# Designing a nanobody against a bacterial Hcy-binding domain protein

Target, a bacterial Hcy-binding domain-containing protein: MISPEEAIAVARAGKAVRESLPIVVNLTYEPTPRGPRTMMGTSPERFIQMLTEQGVNVDAVGTNCGTGADDMAPVVSALRDCTDLPIVAYPNAGMPRMQNGVAVYDESPEVFSEKAAKLVDAGATMVGGCCGTTPKHIQHLCRRLADVR

Starting nanobody: EVQLVESGGGLVQPGGSLRLSCAASGVTGPVTRMGWFRQAPGKGREFVATHRIYEDEDRTNYADSVKGRFTISRDNAGNSVYLQMNSLRAEDTAVYYCLFDLRLSGGSYRIDTYWGQGTQVTVSS

Modelled complex:
Amino acid sequence: MISPEEAIAVARAGKAVRESLPIVVNLTYEPTPRGPRTMMGTSPERFIQMLTEQGVNVDAVGTNCGTGADDMAPVVSALRDCTDLPIVAYPNAGMPRMQNGVAVYDESPEVFSEKAAKLVDAGATMVGGCCGTTPKHIQHLCRRLADVR
Amino acid sequence: EVQLVESGGGLVQPGGSLRLSCAASGVTGPVTRMGWFRQAPGKGREFVATHRIYEDEDRTNYADSVKGRFTISRDNAGNSVYLQMNSLRAEDTAVYYCLFDLRLSGGSYRIDTYWGQGTQVTVSS
């Protein structure tokens, strides 16, 4: 699992090759009693601060995977609180369960789309899907987002 | 058209105070965020303070470097945001930009961000 420090180093190297190269940095955060944290304990707010301190200009930040859209909303909200960058969110289709040694994601397209669309309210610029999502999941999400008033 | 008008910048001694104001006009839709960002010479633009309404709750956040010294506030009646800056230090020297997020009406999920022109704050002894 890549650390925030490694993600920043890769982004810096990419920008050193060509400054106009679009760079998106996504990290995976897990819920904790003190708020969302990466495996190394970095908060979304701390990650944004690290980018600023190191002078690394990325084009978007975000999050993917984790345990699903409900757990992702606090991450998106924390990022939106402290950055003007586009925010990308790619949740899983629900919590995984093991079936014959393989992770299975059972969230229906309807439930997924309802939860994922709320990420826009949390501050996401782009919302898609990660583990367990199918074309039907994305179709329902697109339909729901077109209905937002 | 949406316009942001900033005021309150200037030159101040270390330990002094300034109050920044930003008034938005032409706003015809829901405002999801108001805030302040700053850009010091030779650095990227950095977060200072934001005020958001999310799930009908007010949320206020500050950069660690300004917590306890800066206070963001907003006007209930107008679309205005303020930044009270106390105990100013040389490292607070920057151009300060106000920011306004607007959710477009008409079924769009897009959020448009509007920026002020920036106002210079200089802290120098």

The binder begins over the target's Ser77–Asp84 stretch, a helix and loop including Arg80 and Asp81, and reaches helical residues Val120, Asp121, Ala122 and Leu145. Numbering is sequential along each chain, without an antibody scheme.

Every structure, gain and loss here is a computational estimate, not a measurement. Mutations are always in the binder, and each variant is compared with its parent, the best design so far.

## 1. Leu99→Val

Problem: How does Leu99→Val affect the predicted favorability of binding?

Solution: It goes down. In CDR3, Leu99 only grazes the target's Asp84, yet the valine variant has no reliable pose. So faint a contact does not explain the loss.

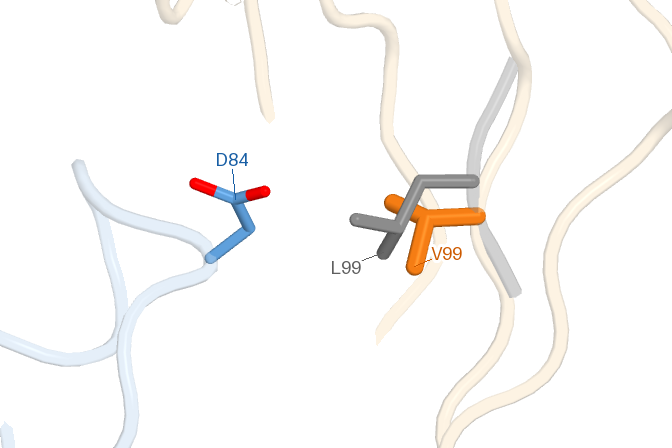
Leu99→Val near Asp84, with the old side chain gray, the new one orange and target residues blue. In every panel, a dashed line is a polar contact in that particular model; some don't hold up in repeat predictions, and the text doesn't count them.

## 2. Tyr54→Asn and Arg103→Met

Problem: True or false: Tyr54→Asn with Arg103→Met changes predicted binding very little.

Solution: False; it deteriorates sharply. Tyr54 in CDR2 rests against the target's Asp121 and Ala122, while Arg103 in CDR3 forms a salt bridge with Asp121. The variant cannot be placed confidently, and either the lost ring or the lost charge could be responsible.

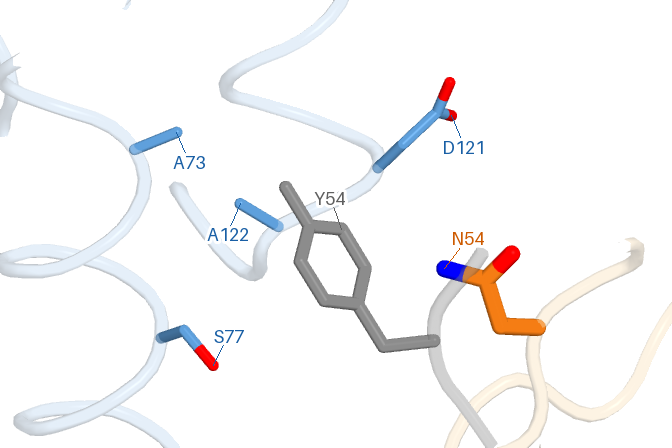
Tyr54→Asn beside target Ser77, Asp121 and Ala122.

## 3. Arg33→Ala and Leu99→Lys

Problem: True or false: Arg33→Ala with Leu99→Lys is predicted to favor binding.

Solution: False; the pair strongly disfavors it. Arg33 in CDR1 hydrogen-bonds to the backbone of the target's Arg80 and Thr83, which alanine's side chain cannot do. Lysine also puts a charge at hydrophobic position 99. No dependable pose emerges, and the two effects cannot be separated.

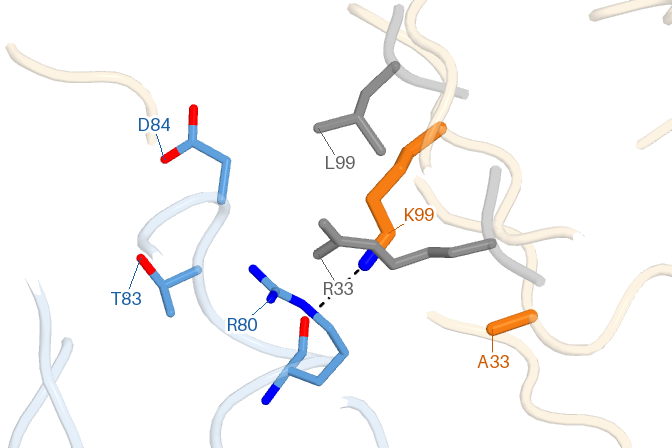
Arg33→Ala and Leu99→Lys near target Arg80, Thr83 and Asp84.

## 4. Arg33→Trp and Arg52→Tyr

Problem: What happens to modelled binding with Arg33→Trp and Arg52→Tyr?

Solution: It gets much weaker. Arg52 in CDR2 forms a salt bridge with the target's Asp81 and hydrogen bonds to Ser77 and Ala122. Two neutral rings probably cannot replace the arginines' polar network, and the variant's placement becomes uncertain.

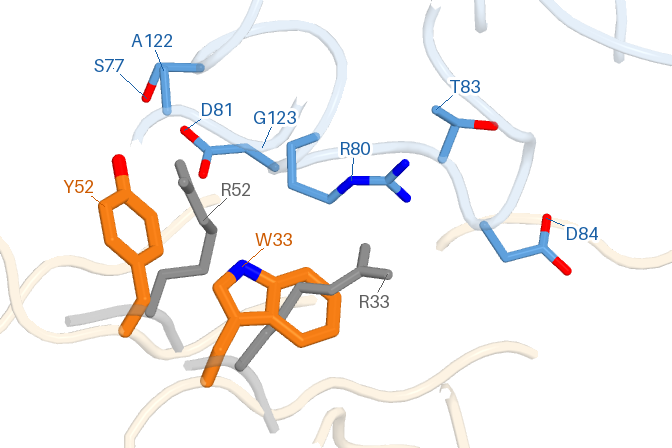
Arg33→Trp and Arg52→Tyr laid onto the parent's pose, near target Ser77, Arg80 and Asp81.

## 5. Asp112→Pro

Problem: Is Asp112→Pro a predicted gain, loss or wash?

Solution: A large loss. Asp112 has no persistent target contact, so the interface does not explain why the pose becomes unreliable. Proline restricts the backbone and may distort CDR3.

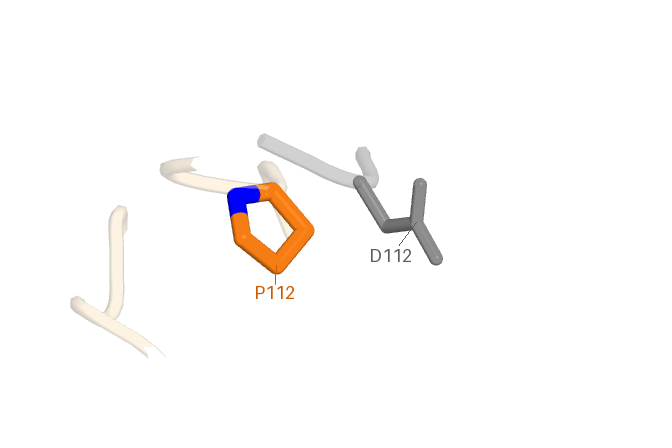
Asp112→Pro, with no target residue close enough to draw.

## 6. Thr113→Arg

Problem: How does the computed favorability of binding respond to Thr113→Arg?

Solution: It goes up. Thr113 in CDR3 has no lasting hold on the target. Arginine reaches Asp84 for a salt bridge and hydrogen-bonds to the backbone of Arg80 and Thr83, apparently outweighing repulsion from Arg80. The pose shifts, and the binder's Arg33 trades those same backbone partners for Ala122's backbone and a salt bridge with Asp81. This variant becomes the parent.

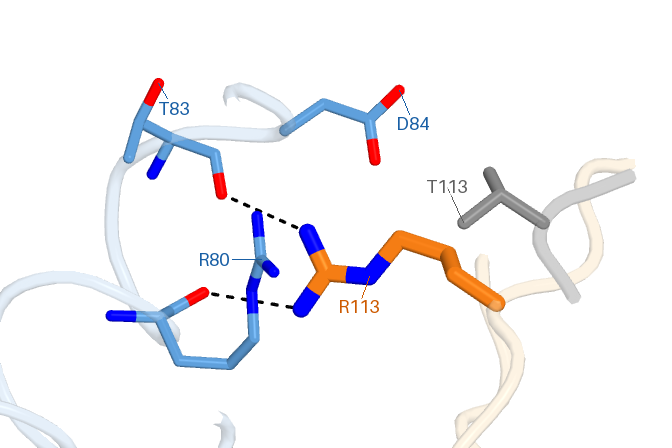
Thr113→Arg beside target Arg80, Thr83 and Asp84.

## 7. Gly107→Leu

Problem: True or false: Gly107→Leu leaves predicted binding much the same.

Solution: False; it deteriorates. Gly107 in CDR3 brushes the target's Ala146 and Val148, whereas leucine merely skims Arg149. The added bulk finds little to hold and may cost the loop useful flexibility.

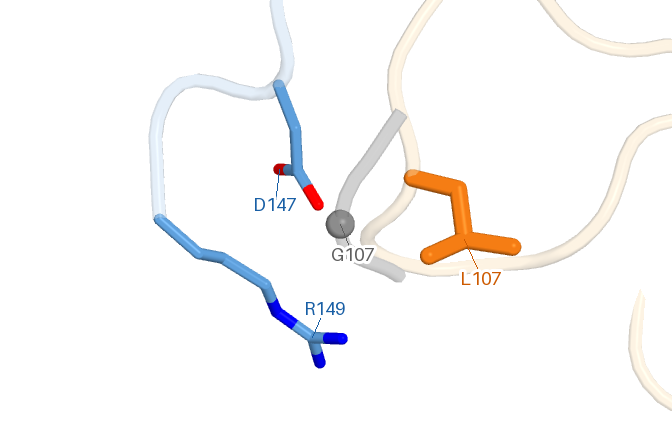
Gly107→Leu near target Asp147 and Arg149, with the old binder laid onto the new pose.

## 8. Arg52→Ile

Problem: True or false: Arg52→Ile is expected to favor binding.

Solution: False; it strongly disfavors it. Arg52 lies against the target's Ser77 and pairs with Asp81. Isoleucine is shorter and uncharged, and no trustworthy pose remains. This single mutation suggests the salt bridge is an anchor.

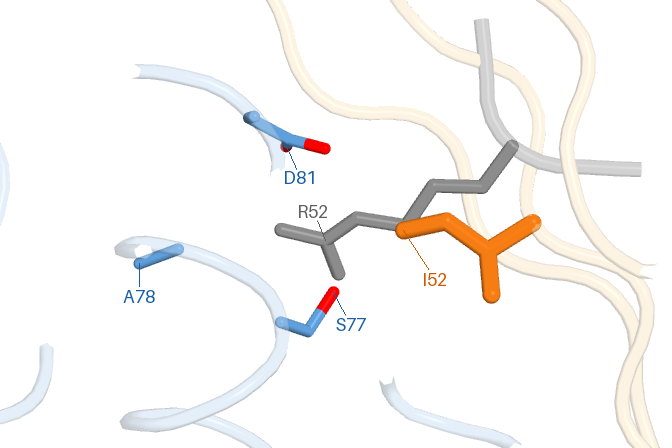
Arg52→Ile near target Ser77, Ala78 and Asp81.

## 9. Asp101→Glu and Arg113→Thr

Problem: What happens to predicted binding with Asp101→Glu and Arg113→Thr?

Solution: It weakens. In CDR3, the longer Glu101 turns a glancing contact with the target's Arg80 into a salt bridge. However, Thr113 gives up the Asp84 bridge and backbone hydrogen bonds, and the binder's Arg33 loses Asp81 as the pose shifts. The new ion pair apparently cannot compensate; Glu101 is not tested alone.

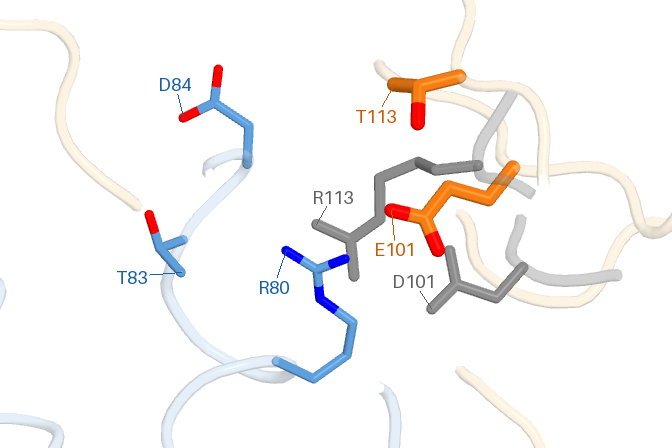
Asp101→Glu and Arg113→Thr near target Arg80, Thr83 and Asp84.

## 10. Thr50→His

Problem: Gain, loss or wash: what is predicted for Thr50→His?

Solution: A large loss. Thr50 in CDR2 sits against the target's Asp81. With histidine the model settles on no clear arrangement, perhaps because the ring crowds a space suited to a small residue.

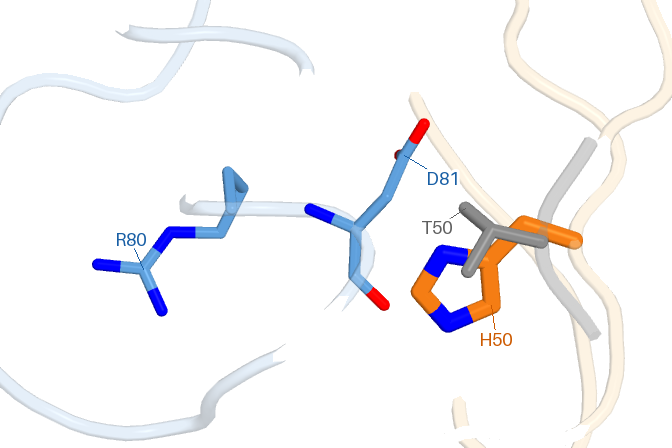
Thr50→His beside target Arg80 and Asp81.

## 11. Tyr109→Gln

Problem: How does Tyr109→Gln affect the modelled favorability of binding?

Solution: It goes down. Tyr109 in CDR3 covers the target's Val120, Leu145 and Val148 and hydrogen-bonds to Asp121. Glutamine keeps only faint contacts, and the binder's Ile111 leaves Val120. This greasy patch seems to need a broader side chain.

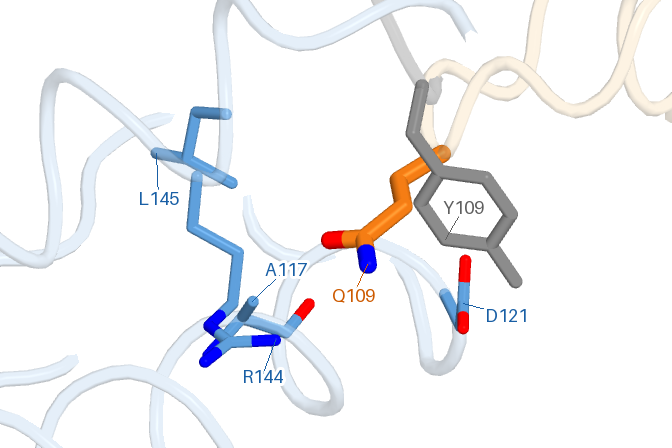
Tyr109→Gln near target Ala117, Asp121, Arg144 and Leu145, with the old binder laid onto the new pose.

## 12. Thr50→Tyr and Ser108→Ile

Problem: True or false: Thr50→Tyr with Ser108→Ile hardly alters predicted binding.

Solution: False; it deteriorates greatly. Thr50 abuts the target's Asp81, while Ser108 in CDR3 only brushes Leu145. The variant has no convincing pose. Crowding at position 50 would fit the histidine result, though isoleucine may contribute.

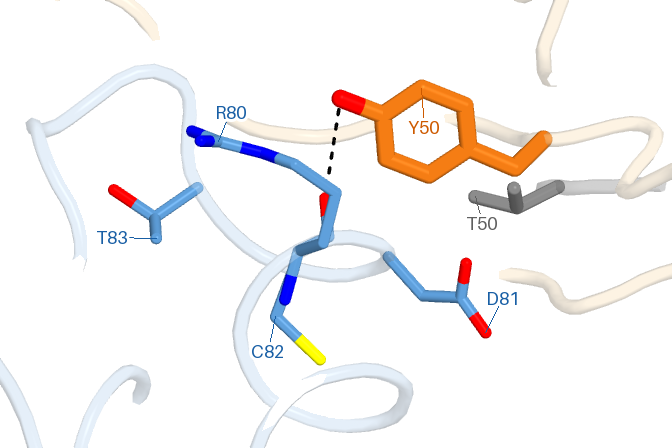
Thr50→Tyr near target Arg80, Asp81, Cys82 and Thr83.

## 13. Arg33→Tyr

Problem: True or false: the model expects Arg33→Tyr to favor binding.

Solution: False; it disfavors it. Tyrosine still leans on the target's Arg80, removes a like-charge pairing and hydrogen-bonds to that residue's backbone. But the Asp81 salt bridge and Ala122 hydrogen bond disappear. These probably matter more, even though the binder's Arg45 regains a bridge to Asp84.

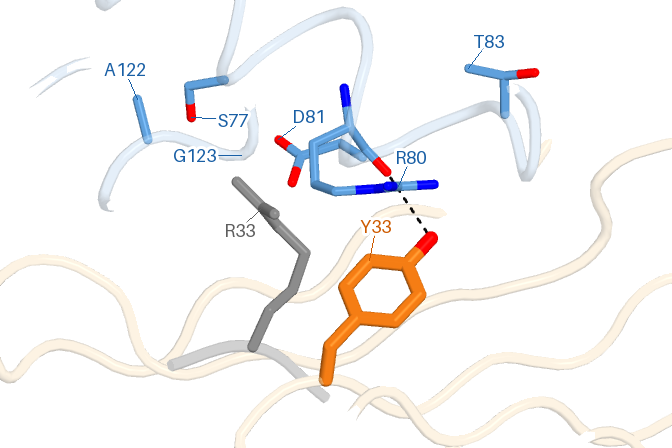
Arg33→Tyr near target Arg80, Asp81 and Ala122.

## 14. Arg110→Gly

Problem: What happens to computed binding with Arg110→Gly?

Solution: It improves. Arg110 in CDR3 scarcely meets the target's Val120, whereas glycine's backbone hydrogen-bonds to Asp121. Dropping the side chain may let the loop settle closer. Elsewhere, the binder's framework Asp64 gains a salt bridge with target Arg46. This variant is the new parent.

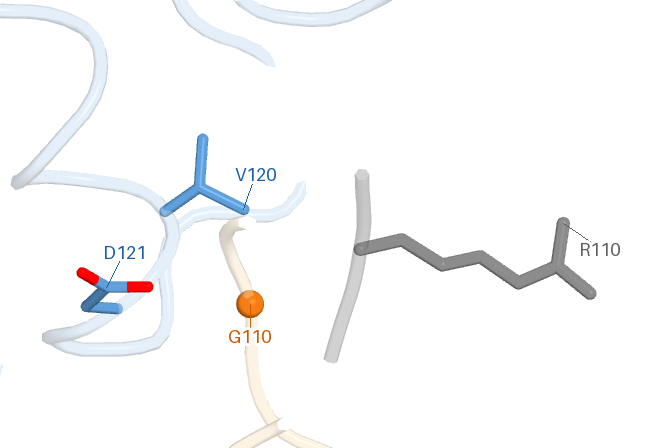
Arg110→Gly beside target Val120 and Asp121.

## 15. Tyr109→Met

Problem: Does Tyr109→Met come out as a predicted gain, loss or wash?

Solution: A loss. Tyr109 now spreads across the target's Ala117, Lys118, Arg144, Leu145 and Val148. Methionine retains only Ala117, and the binder's Arg103 loses its bridge to Asp121. Together with the glutamine result, this suggests that the ring's shape matters beyond hydrophobicity.

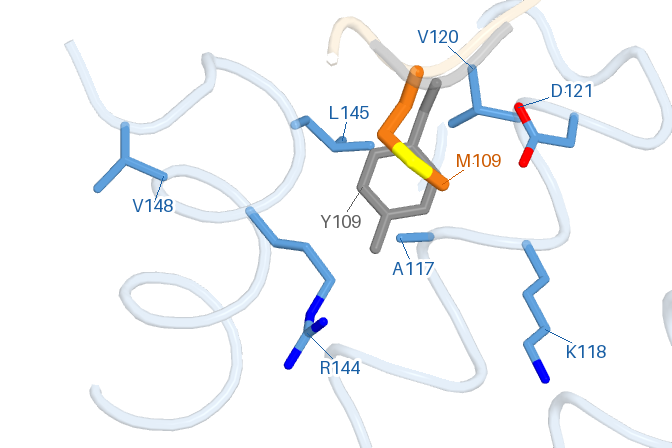
Tyr109→Met among target Ala117, Lys118, Arg144, Leu145 and Val148.

## 16. Leu104→Ala and Ser108→Arg

Problem: How do Leu104→Ala and Ser108→Arg affect the predicted favorability of binding?

Solution: It goes up. Neither residue at CDR3 position 104 holds the target steadily. Ser108 hydrogen-bonds to the target's Val148 and Arg149, while Arg108 bonds to Arg149 through its own backbone. The binder's Gly107 adds a backbone bond to Arg149, and Tyr109 gains Val120 and Arg149, although Arg103 loses Asp121. A better-seated loop is plausible, but neither mutation can be credited alone. Both are kept.

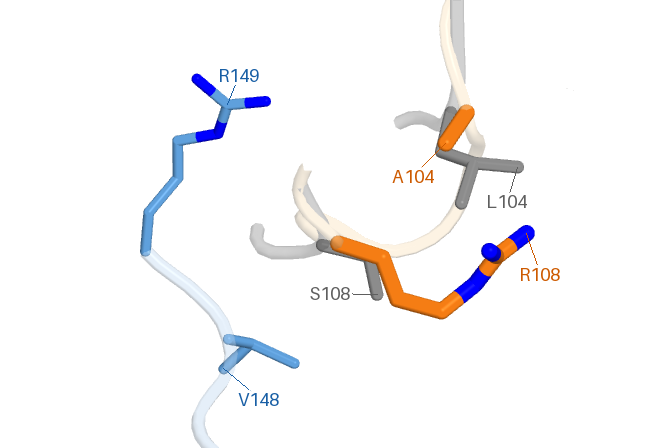
Leu104→Ala and Ser108→Arg, with target Val148 and Arg149.

## What the target wants

The best design carries Leu104→Ala, Ser108→Arg, Arg110→Gly and Thr113→Arg. It has a confidently modelled interface and is predicted to bind far better than the start.

Final nanobody: EVQLVESGGGLVQPGGSLRLSCAASGVTGPVTRMGWFRQAPGKGREFVATHRIYEDEDRTNYADSVKGRFTISRDNAGNSVYLQMNSLRAEDTAVYYCLFDLRASGGRYGIDRYWGQGTQVTVSS

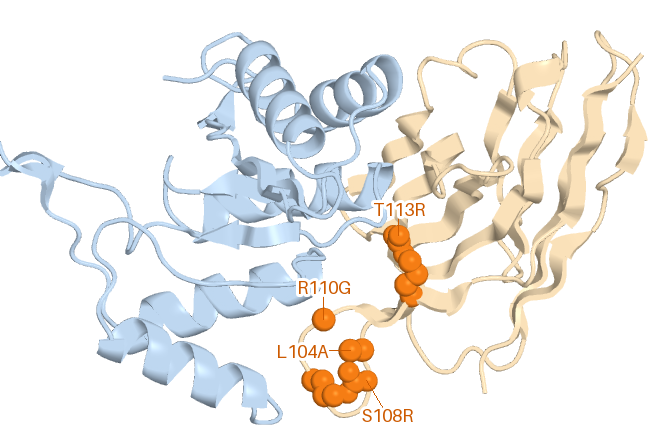
The final complex, with the target pale blue, the binder pale orange and changed side chains as orange spheres.

The predictions favor long, positive side chains facing the target's acids: Arg33 and Arg52 at Asp81, and Arg113 at Asp84. Small, polar Thr50 fits against Asp81, supported by framework Phe47 and Asn61, while Asp64 pairs with target Arg46.

On the neighboring patch, they favor aromatic Tyr109 across the target's Val120 and Leu145. Glycines at 107 and 110 flank it, with the loop's backbone bonding to target Arg149 and Asp121.

They disfavor neutralizing those three arginines, placing rings at 50, replacing Tyr109 with a flexible chain, or putting leucine at 107. Leu99→Val and Asp112→Pro are also predicted losses, so even residues with little target contact deserve caution.